The target is ABC-three component system middle component 6, from Micrococcales.

Target sequence: MTIGSEILEELREPTSVSALWERYNARQRSAAKSRRITFDWFSLALAALYAMRLVDTSDSGYIRRAHVS

Starting nanobody sequence: DVQLVESGGGLVHPGGSLRLSCAASGRLGSRDVLGWFRQAPGKDREFVAAINWSGGSTYYADSVQGRFTISRDNDKNSVYLQMNSLKPEDTAVYYCAAIRYSSSGSGDILSLYWGRGTQVTVSS

Computed backbone of the complex, before any changes:
């Protein structure tokens, strides 16, 4: 499971970047992972999802899953 | 806003190396992500590598990890992709992309800029 798919799992509704990070980071803590990603790495993964059109943003700055097909 | 120009593509034999360059014309900010994507004929565009412009953290697709290296030169406003141990499966048009985070209200907006692409062909 990639970090990109983990981000998409947290996007059940339009969510700000900061709120999405908080949810993702809480998931890392509860999973007791030996390696935790940083916010910089999270932002790279989110940017990649956006470039691949898997997420988009509203004018008010909320992230959401992009429409598929 | 930001214009991106790729160069360095070409034809190489399997196992060879190429270095792609992406020159940006325009101001790159501390929240910008630069990356490389590729599109092979008949396939969707796929992620290759990305770098935070300010902090220099990097991220790679599994298929290129250990073979490709993304880097940046802030003075030249440029991003590079060193491609080693090239395989026929790496054949594609390679695109430079910039992804910008901008504040909007209490949230953030992402903006996306693409270069025109440079062809990389790996063939015996």
């Amino acid at each position: 499971m990639t970090i990109g798919s983990e981000i998409l799992e947290e996007l059940r509704e339009p969510t700000s970047v900061s709120a999405l990070w908080e949810r993702y980071n809480a998931r890392q803590r509860s999973a007791a992972k030996s390696r935790r990603i940083t916010f910089d790495w999270f932002s790279l993964a989110l940017a990649a999802l956006y470039a691949m059109r898997l997420v988009d943003t509203s004018d008010s700055g909320y992230i959401r899953r992009a429409h598929v097909s | 806003d930001v214009q991106l120009v790729e160069s360095g593509g070409g034809l190489v034999h399997p196992g060879g190396s190429l270095r792609l360059s992406c020159a940006a014309s325009g101001r790159l900010g501390s929240r910008d992500v630069l990356g490389w994507f590729r599109q092979a004929p008949g396939k969707d565009r796929e992620f290759v590598a990305a770098i935070n412009w300010s902090g220099g953290s990097t991220y790679y697709a599994d298929s290129v990890q250990g073979r490709f290296t993304i880097s940046r030169d802030n003075d030249k406003n440029s991003v590079y992709l060193q491609m080693n141990s090239l395989k026929p499966e790496d054949t594609a048009v390679y695109y430079c992309a910039a992804i910008r985070y901008s504040s909007s209200g209490s949230g953030d907006i992402l903006s996306l800029y693409w270069g025109r692409g440079t062809q990389v062909t790996v063939s015996s």

All structures and outcomes here are computed predictions, and none has been checked by experiment.

## Candidate 1: D108E

Q: Asp108, in the binder's CDR3 loop, rests against target Val17 and forms a backbone-to-backbone hydrogen bond with target Gly61. Is D108E likely to hurt the interaction?

A: No, predicted binding stays about the same. Glu108 keeps both contacts, although binder Tyr101 loses its hydrogen bond to the backbone of target Ala47. The longer side chain is probably tolerated because the charge is unchanged and the Gly61 bond uses only backbone atoms. The starting design remains the template, the best design so far.

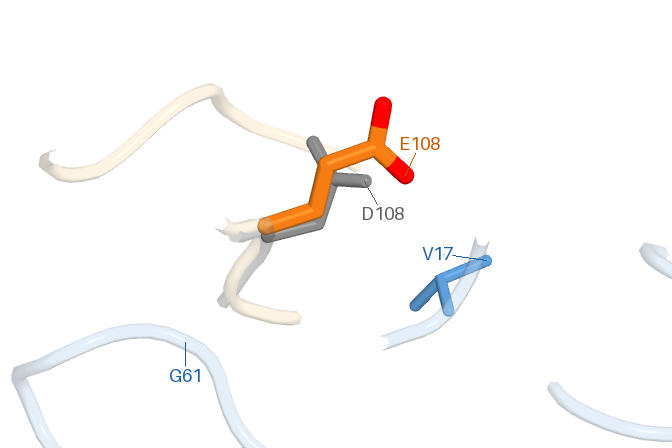
D108E beside target Val17 and Gly61, with the old side chain gray, the new one orange and target residues blue. In every panel, a dashed line is a polar contact in that particular model; the description keeps to bonds found in a majority of the models.

## Candidate 2: I109V

Q: The binder's Ile109, in CDR3, only grazes target Thr57, Ser58, Asp59 and Gly61. Which direction does predicted binding move with I109V?

A: It stays roughly flat, and the template is unchanged. Val109 skims the same residues, while binder Tyr59 gains contact with target Ile3. Losing a methyl group presumably costs little at such a loose contact.

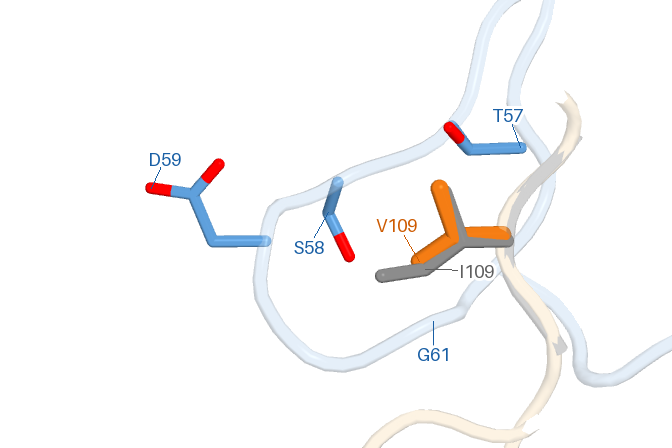
I109V with target Thr57, Ser58, Asp59 and Gly61.

## Candidate 3: Y101I

Q: Binder Tyr101, in CDR3, lies against target Val17, Ser43 and Leu46 and hydrogen-bonds to the target backbone at Ser43 and Ala47. Compared with the template, does Y101I improve predicted binding?

A: No, it declines sharply, and the binder cannot be placed reliably on the target. Isoleucine is hydrophobic but lacks the ring and hydroxyl that probably let tyrosine combine packing with hydrogen bonding.

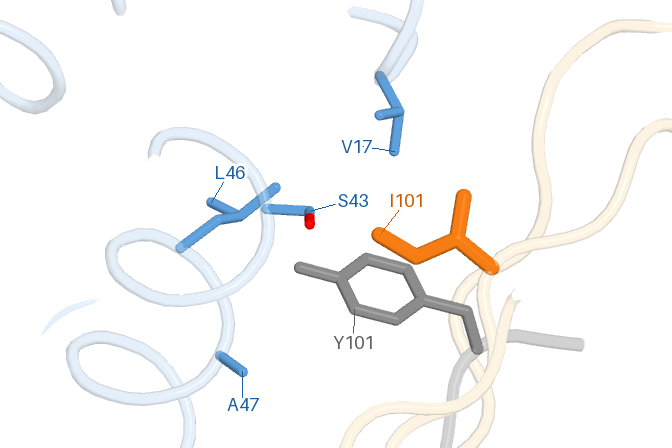
Y101I with target Val17, Ser43, Leu46 and Ala47.

## Candidate 4: L110I

Q: Binder Leu110, in CDR3, touches target Tyr50 and Thr57, and its backbone hydrogen-bonds to that tyrosine. Does L110I do anything to binding at all?

A: Yes, it greatly weakens predicted binding, leaving no trustworthy model of the complex. The two side chains are the same size, so shape is the likely cause: isoleucine branches next to the backbone and may fit poorly beside target Tyr50.

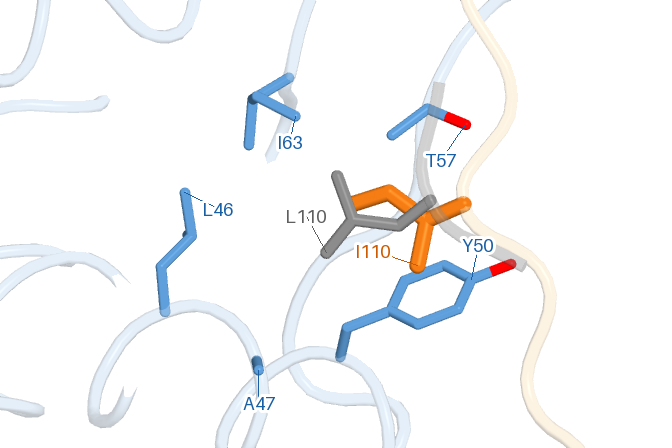
L110I overlaid on the template's pose, with target Leu46, Ala47, Tyr50, Thr57 and Ile63.

## Candidate 5: N52D

Q: Asn52, in the binder's CDR2, leans on target Leu44. Should I expect N52D to leave binding intact, or change it?

A: Expect a change, much for the worse. The binder's position becomes uncertain. Aspartate keeps the shape but trades a hydrogen-bond donor for a negative charge, which may be unwelcome near the target's acidic Asp40 and nonpolar Leu44.

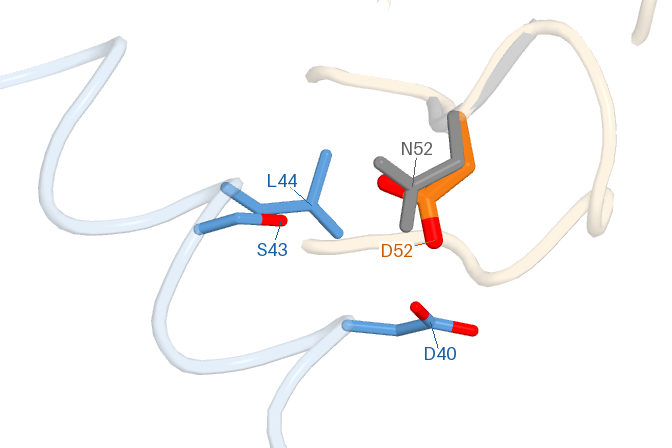
N52D overlaid on the template's pose, with target Asp40, Ser43 and Leu44.

## Candidate 6: S104D

Q: Binder Ser104, in CDR3, hydrogen-bonds to the backbone of target Asp59. Is S104D likely to hurt the interaction?

A: Yes, it is predicted to hurt, and no dependable bound arrangement emerges. A plausible reason is that aspartate cannot donate a hydrogen bond as serine can, and brings a like charge close to target Asp59.

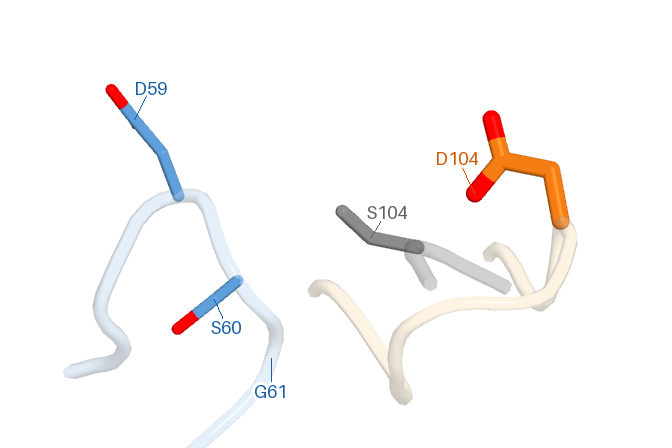
S104D overlaid on the template's pose, with target Asp59, Ser60 and Gly61.

## Candidate 7: Y101L

Q: The template retains Tyr101, which contacts target Val17, Ser43 and Leu46 and bonds to the target's helix backbone. Which direction does predicted binding move with Y101L?

A: Downward, with the new contacts unresolved. Leucine, like isoleucine, falls short of tyrosine, suggesting that hydrophobicity alone cannot replace the reach of the ring and its hydroxyl.

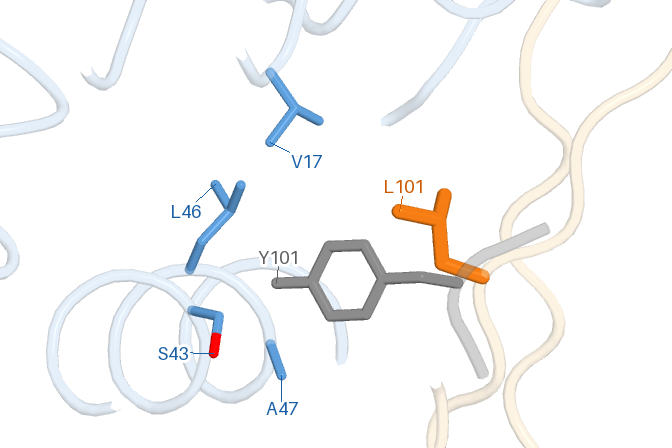
Y101L overlaid on the template's pose, with target Val17, Ser43, Leu46 and Ala47.

## Candidate 8: G29S+Y101I

Q: Binder Gly29, in CDR1, has no consistent target contact, whereas binder Tyr101 engages target Val17, Ser43, Leu46 and Ala47. Does G29S+Y101I improve on the template's binding?

A: No, predicted binding declines, and the complex is poorly defined. Y101I is damaging alone, so the missing tyrosine probably accounts for the loss. The drop is smaller here, but Ser29 does not restore the template's level.

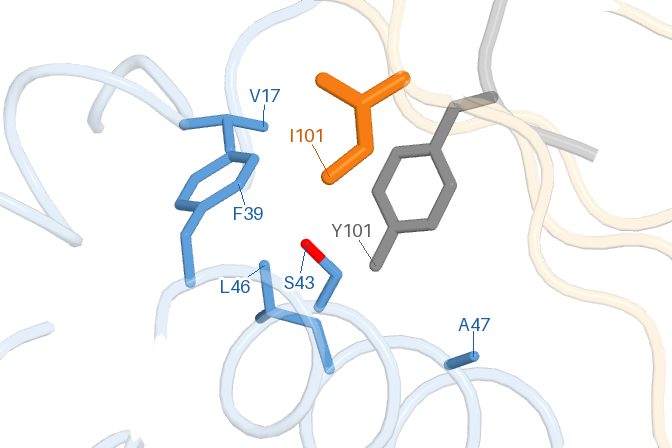
The Y101I mutation with target Val17, Phe39, Ser43, Leu46 and Ala47.

## Candidate 9: S104R+I109V

Q: In the binder's CDR3, Ser104 bonds to the backbone of target Asp59, and Ile109 brushes target Thr57 and its neighbors. Does S104R+I109V do anything to binding?

A: Yes, it strengthens predicted binding, and both mutations enter the template. Arg104 keeps the backbone bond and adds packing against target Gly61, while Val109 settles against target Thr57. Since I109V alone is neutral, arginine probably makes the difference, perhaps with help from valine. Its positive charge may suit the loop around target Asp59, where a negative charge fares poorly.

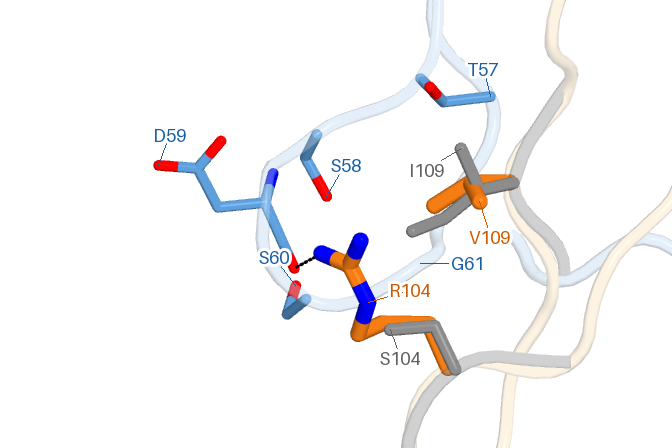
S104R+I109V with the target stretch from Thr57 to Gly61.

## Candidate 10: G29L

Q: Gly29, in the binder's CDR1, still makes no lasting contact with the target. Should I expect G29L to leave binding intact, or change it?

A: Expect a large change for the worse, with no reliable placement of the binder. Contacts do not explain this. Glycine may permit a loop shape that bulky leucine cannot adopt.

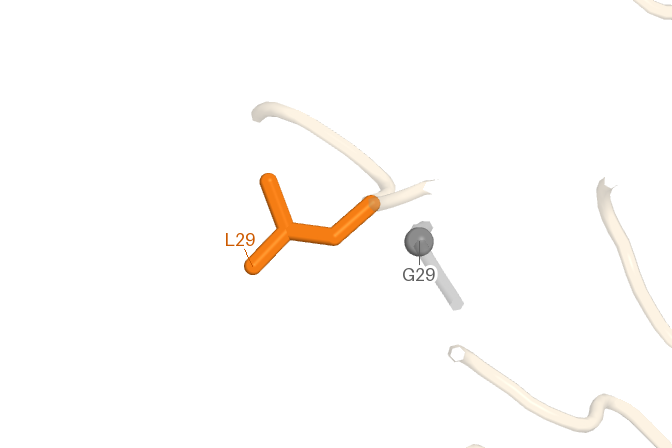
G29L, with no target residue close enough to be drawn.

## Candidate 11: S111T

Q: Binder Ser111, in CDR3, makes only glancing contact with target Tyr50. Is S111T likely to hurt the interaction?

A: Yes, the predicted harm is severe, and the binding mode becomes unclear. So light a contact offers little explanation. Threonine's extra methyl might distort the backbone between binder Leu110 and Leu112, which both touch target Tyr50.

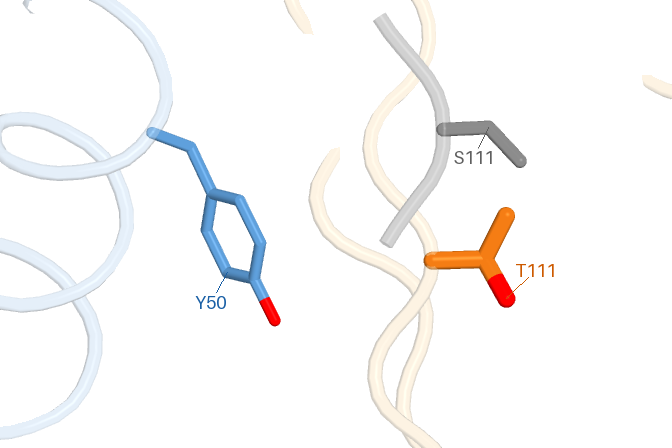
S111T with target Tyr50.

## Candidate 12: N52H

Q: In the current template, CDR2's Asn52 touches target Leu44 and hydrogen-bonds to the backbone of target Asp40. Which direction does predicted binding move with N52H?

A: Upward, and N52H joins the template. His52 keeps those contacts, packs against target Asp40 and adds a hydrogen bond to target Ser43. The binder's framework Phe37 also gains contact with target Ala48. The imidazole ring seems to offer more packing surface while still being able to donate a hydrogen bond, unlike aspartate.

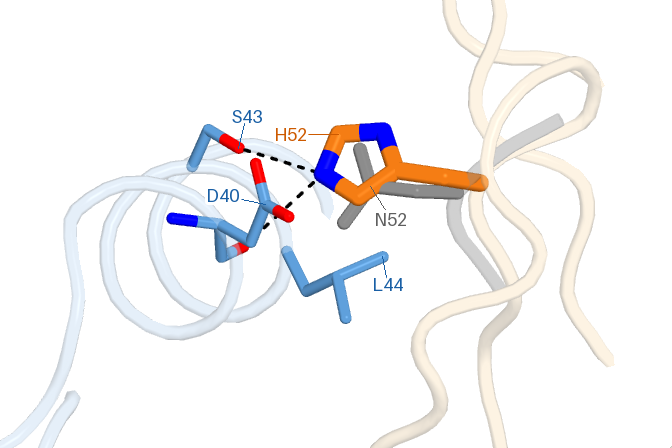
N52H with target Asp40, Ser43 and Leu44.

## Candidate 13: L110K+L112V

Q: Binder Leu110 contacts target Tyr50 and Thr57, with a backbone hydrogen bond to the former, and binder Leu112, also in CDR3, covers target Tyr50 and Ala51. Does L110K+L112V improve binding over the template?

A: No, predicted binding falls steeply, and no clear docking arrangement remains. The two effects cannot be separated. Lysine puts a charge at a position already sensitive to isoleucine, and valine's branching could also disturb the loop.

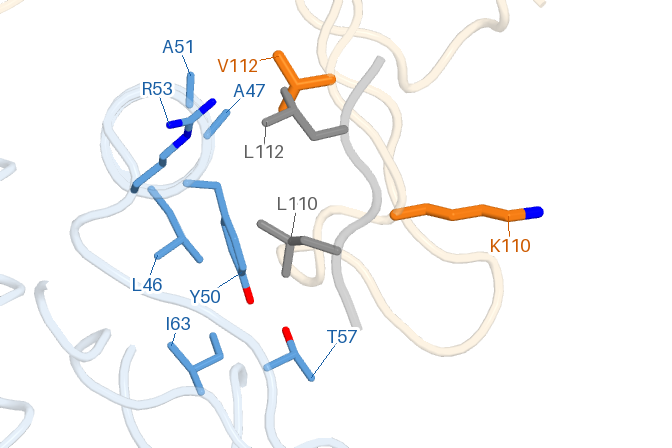
L110K+L112V with target residues including Tyr50, Ala51, Arg53 and Thr57.

## Candidate 14: L112A

Q: The template still has Leu112 lying against target Tyr50 and Ala51. Does L112A do anything to binding at all?

A: Yes, it strengthens predicted binding and is carried into the template. Ala112 still touches target Tyr50 but gives up Ala51, so the contacts do not account for the gain. A smaller side chain may let CDR3 settle with less crowding.

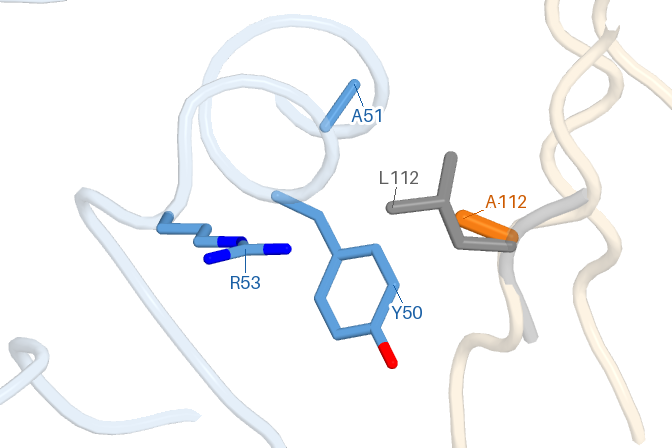
L112A with target Tyr50, Ala51 and Arg53.

## Candidate 15: T58D

Q: The backbone of binder Thr58, in CDR2, hydrogen-bonds to target Trp41. Should I expect T58D to leave binding intact, or change it?

A: Expect it to stay about intact, so the template keeps Thr58. Asp58 loses the bond and only skims target Trp41 and Leu44, but binder Ser57 gains packing against that tryptophan. The loss and gain may offset each other.

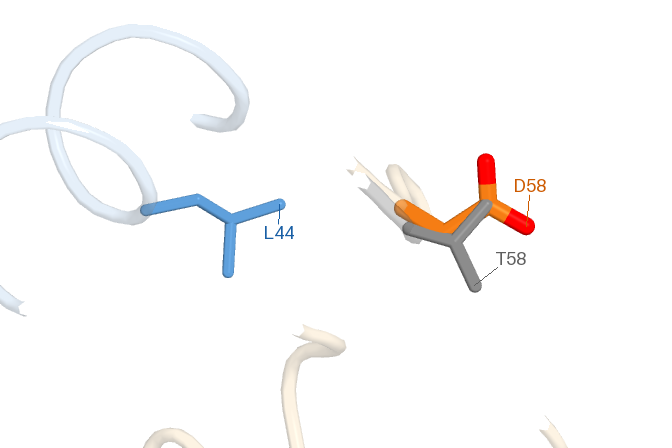
T58D with target Leu44.

## Candidate 16: H52T

Q: Binder His52 sits against target Asp40 and Leu44, hydrogen-bonding to the target's Asp40 backbone and Ser43. Is H52T likely to hurt the interaction?

A: Yes, it is predicted to hurt badly, leaving the binder without a well-defined position. Threonine is polar, but it is probably too short to span the contacts that histidine makes.

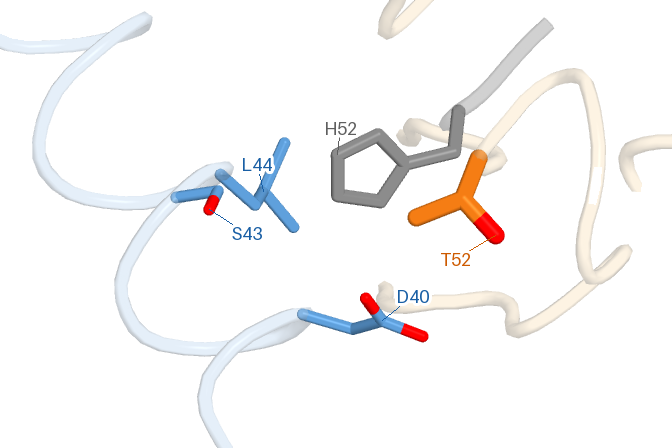
H52T with target Asp40, Ser43 and Leu44.

## Candidate 17: Y59S+V109P

Q: Binder Tyr59, in CDR2, spreads across target Met1, Ile3, Leu44 and Ala45. In this template, binder Val109 only brushes target Thr57, Ser58, Asp59 and Gly61. Which direction does predicted binding move with Y59S+V109P?

A: Far downward, so the template stands. Ser59 retains only target Leu44, while Pro109 presses against target Thr57 and Gly61. Binder Thr58 loses its bond to target Trp41, and binder Arg104 loses its bond to target Asp59 and contact with Ser60. Removing the aromatic ring and stiffening CDR3 with proline could each contribute, but neither is tested alone.

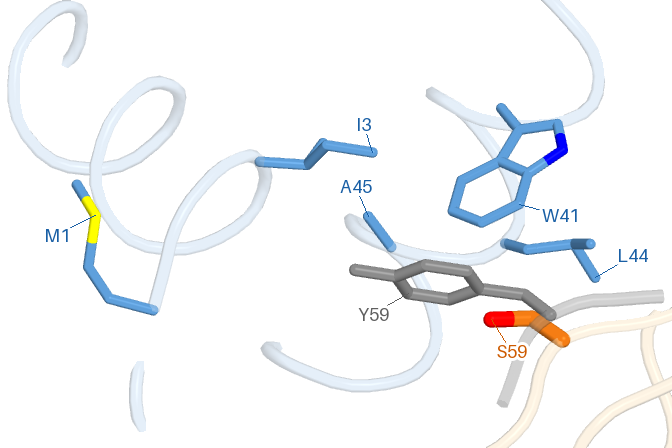
The Y59S mutation with target Met1, Ile3, Trp41, Leu44 and Ala45.

## The final design and what the target favors

The best design is candidate 14, carrying N52H+S104R+I109V+L112A. It is predicted to bind far better than the starting nanobody, with moderate confidence in the modelled interface.

Final sequence: DVQLVESGGGLVHPGGSLRLSCAASGRLGSRDVLGWFRQAPGKDREFVAAIHWSGGSTYYADSVQGRFTISRDNDKNSVYLQMNSLKPEDTAVYYCAAIRYSSRGSGDVLSAYWGRGTQVTVSS

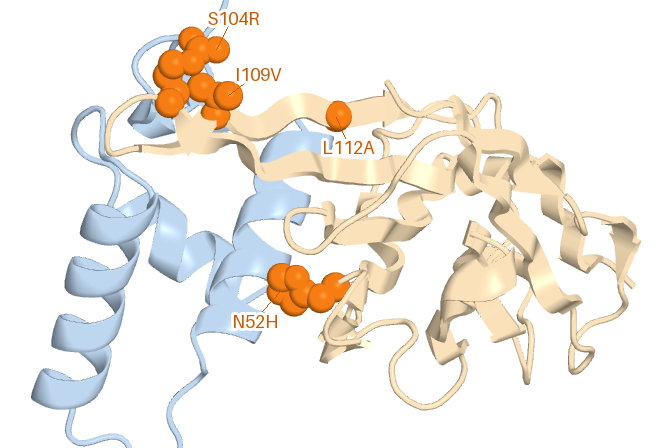
The final complex, with the target pale blue, the binder pale orange and side chains that differ from the start as orange spheres.

The predictions favor a binder that covers the target's nonpolar helical surface from Leu44 to Met52. Binder Val33, Phe37, Phe47, Ile99 and Trp114 supply hydrophobic contacts there, though none is varied. Among the tested binder positions, the models prefer tyrosine at 101 and histidine at 52, whose rings combine packing with hydrogen bonds, and leucine at 110 against target Tyr50. They also favor a small alanine at 112, probably a positive arginine at 104 near target Asp59, and, less certainly, the broad ring of binder Tyr59.

The binder tolerates D108E, I109V and T58D with little predicted effect. The predictions argue against aspartate at binder positions 52 and 104, aliphatic replacements at 101, leucine at 29, and side chains that branch next to the backbone at 52, 110 and 111.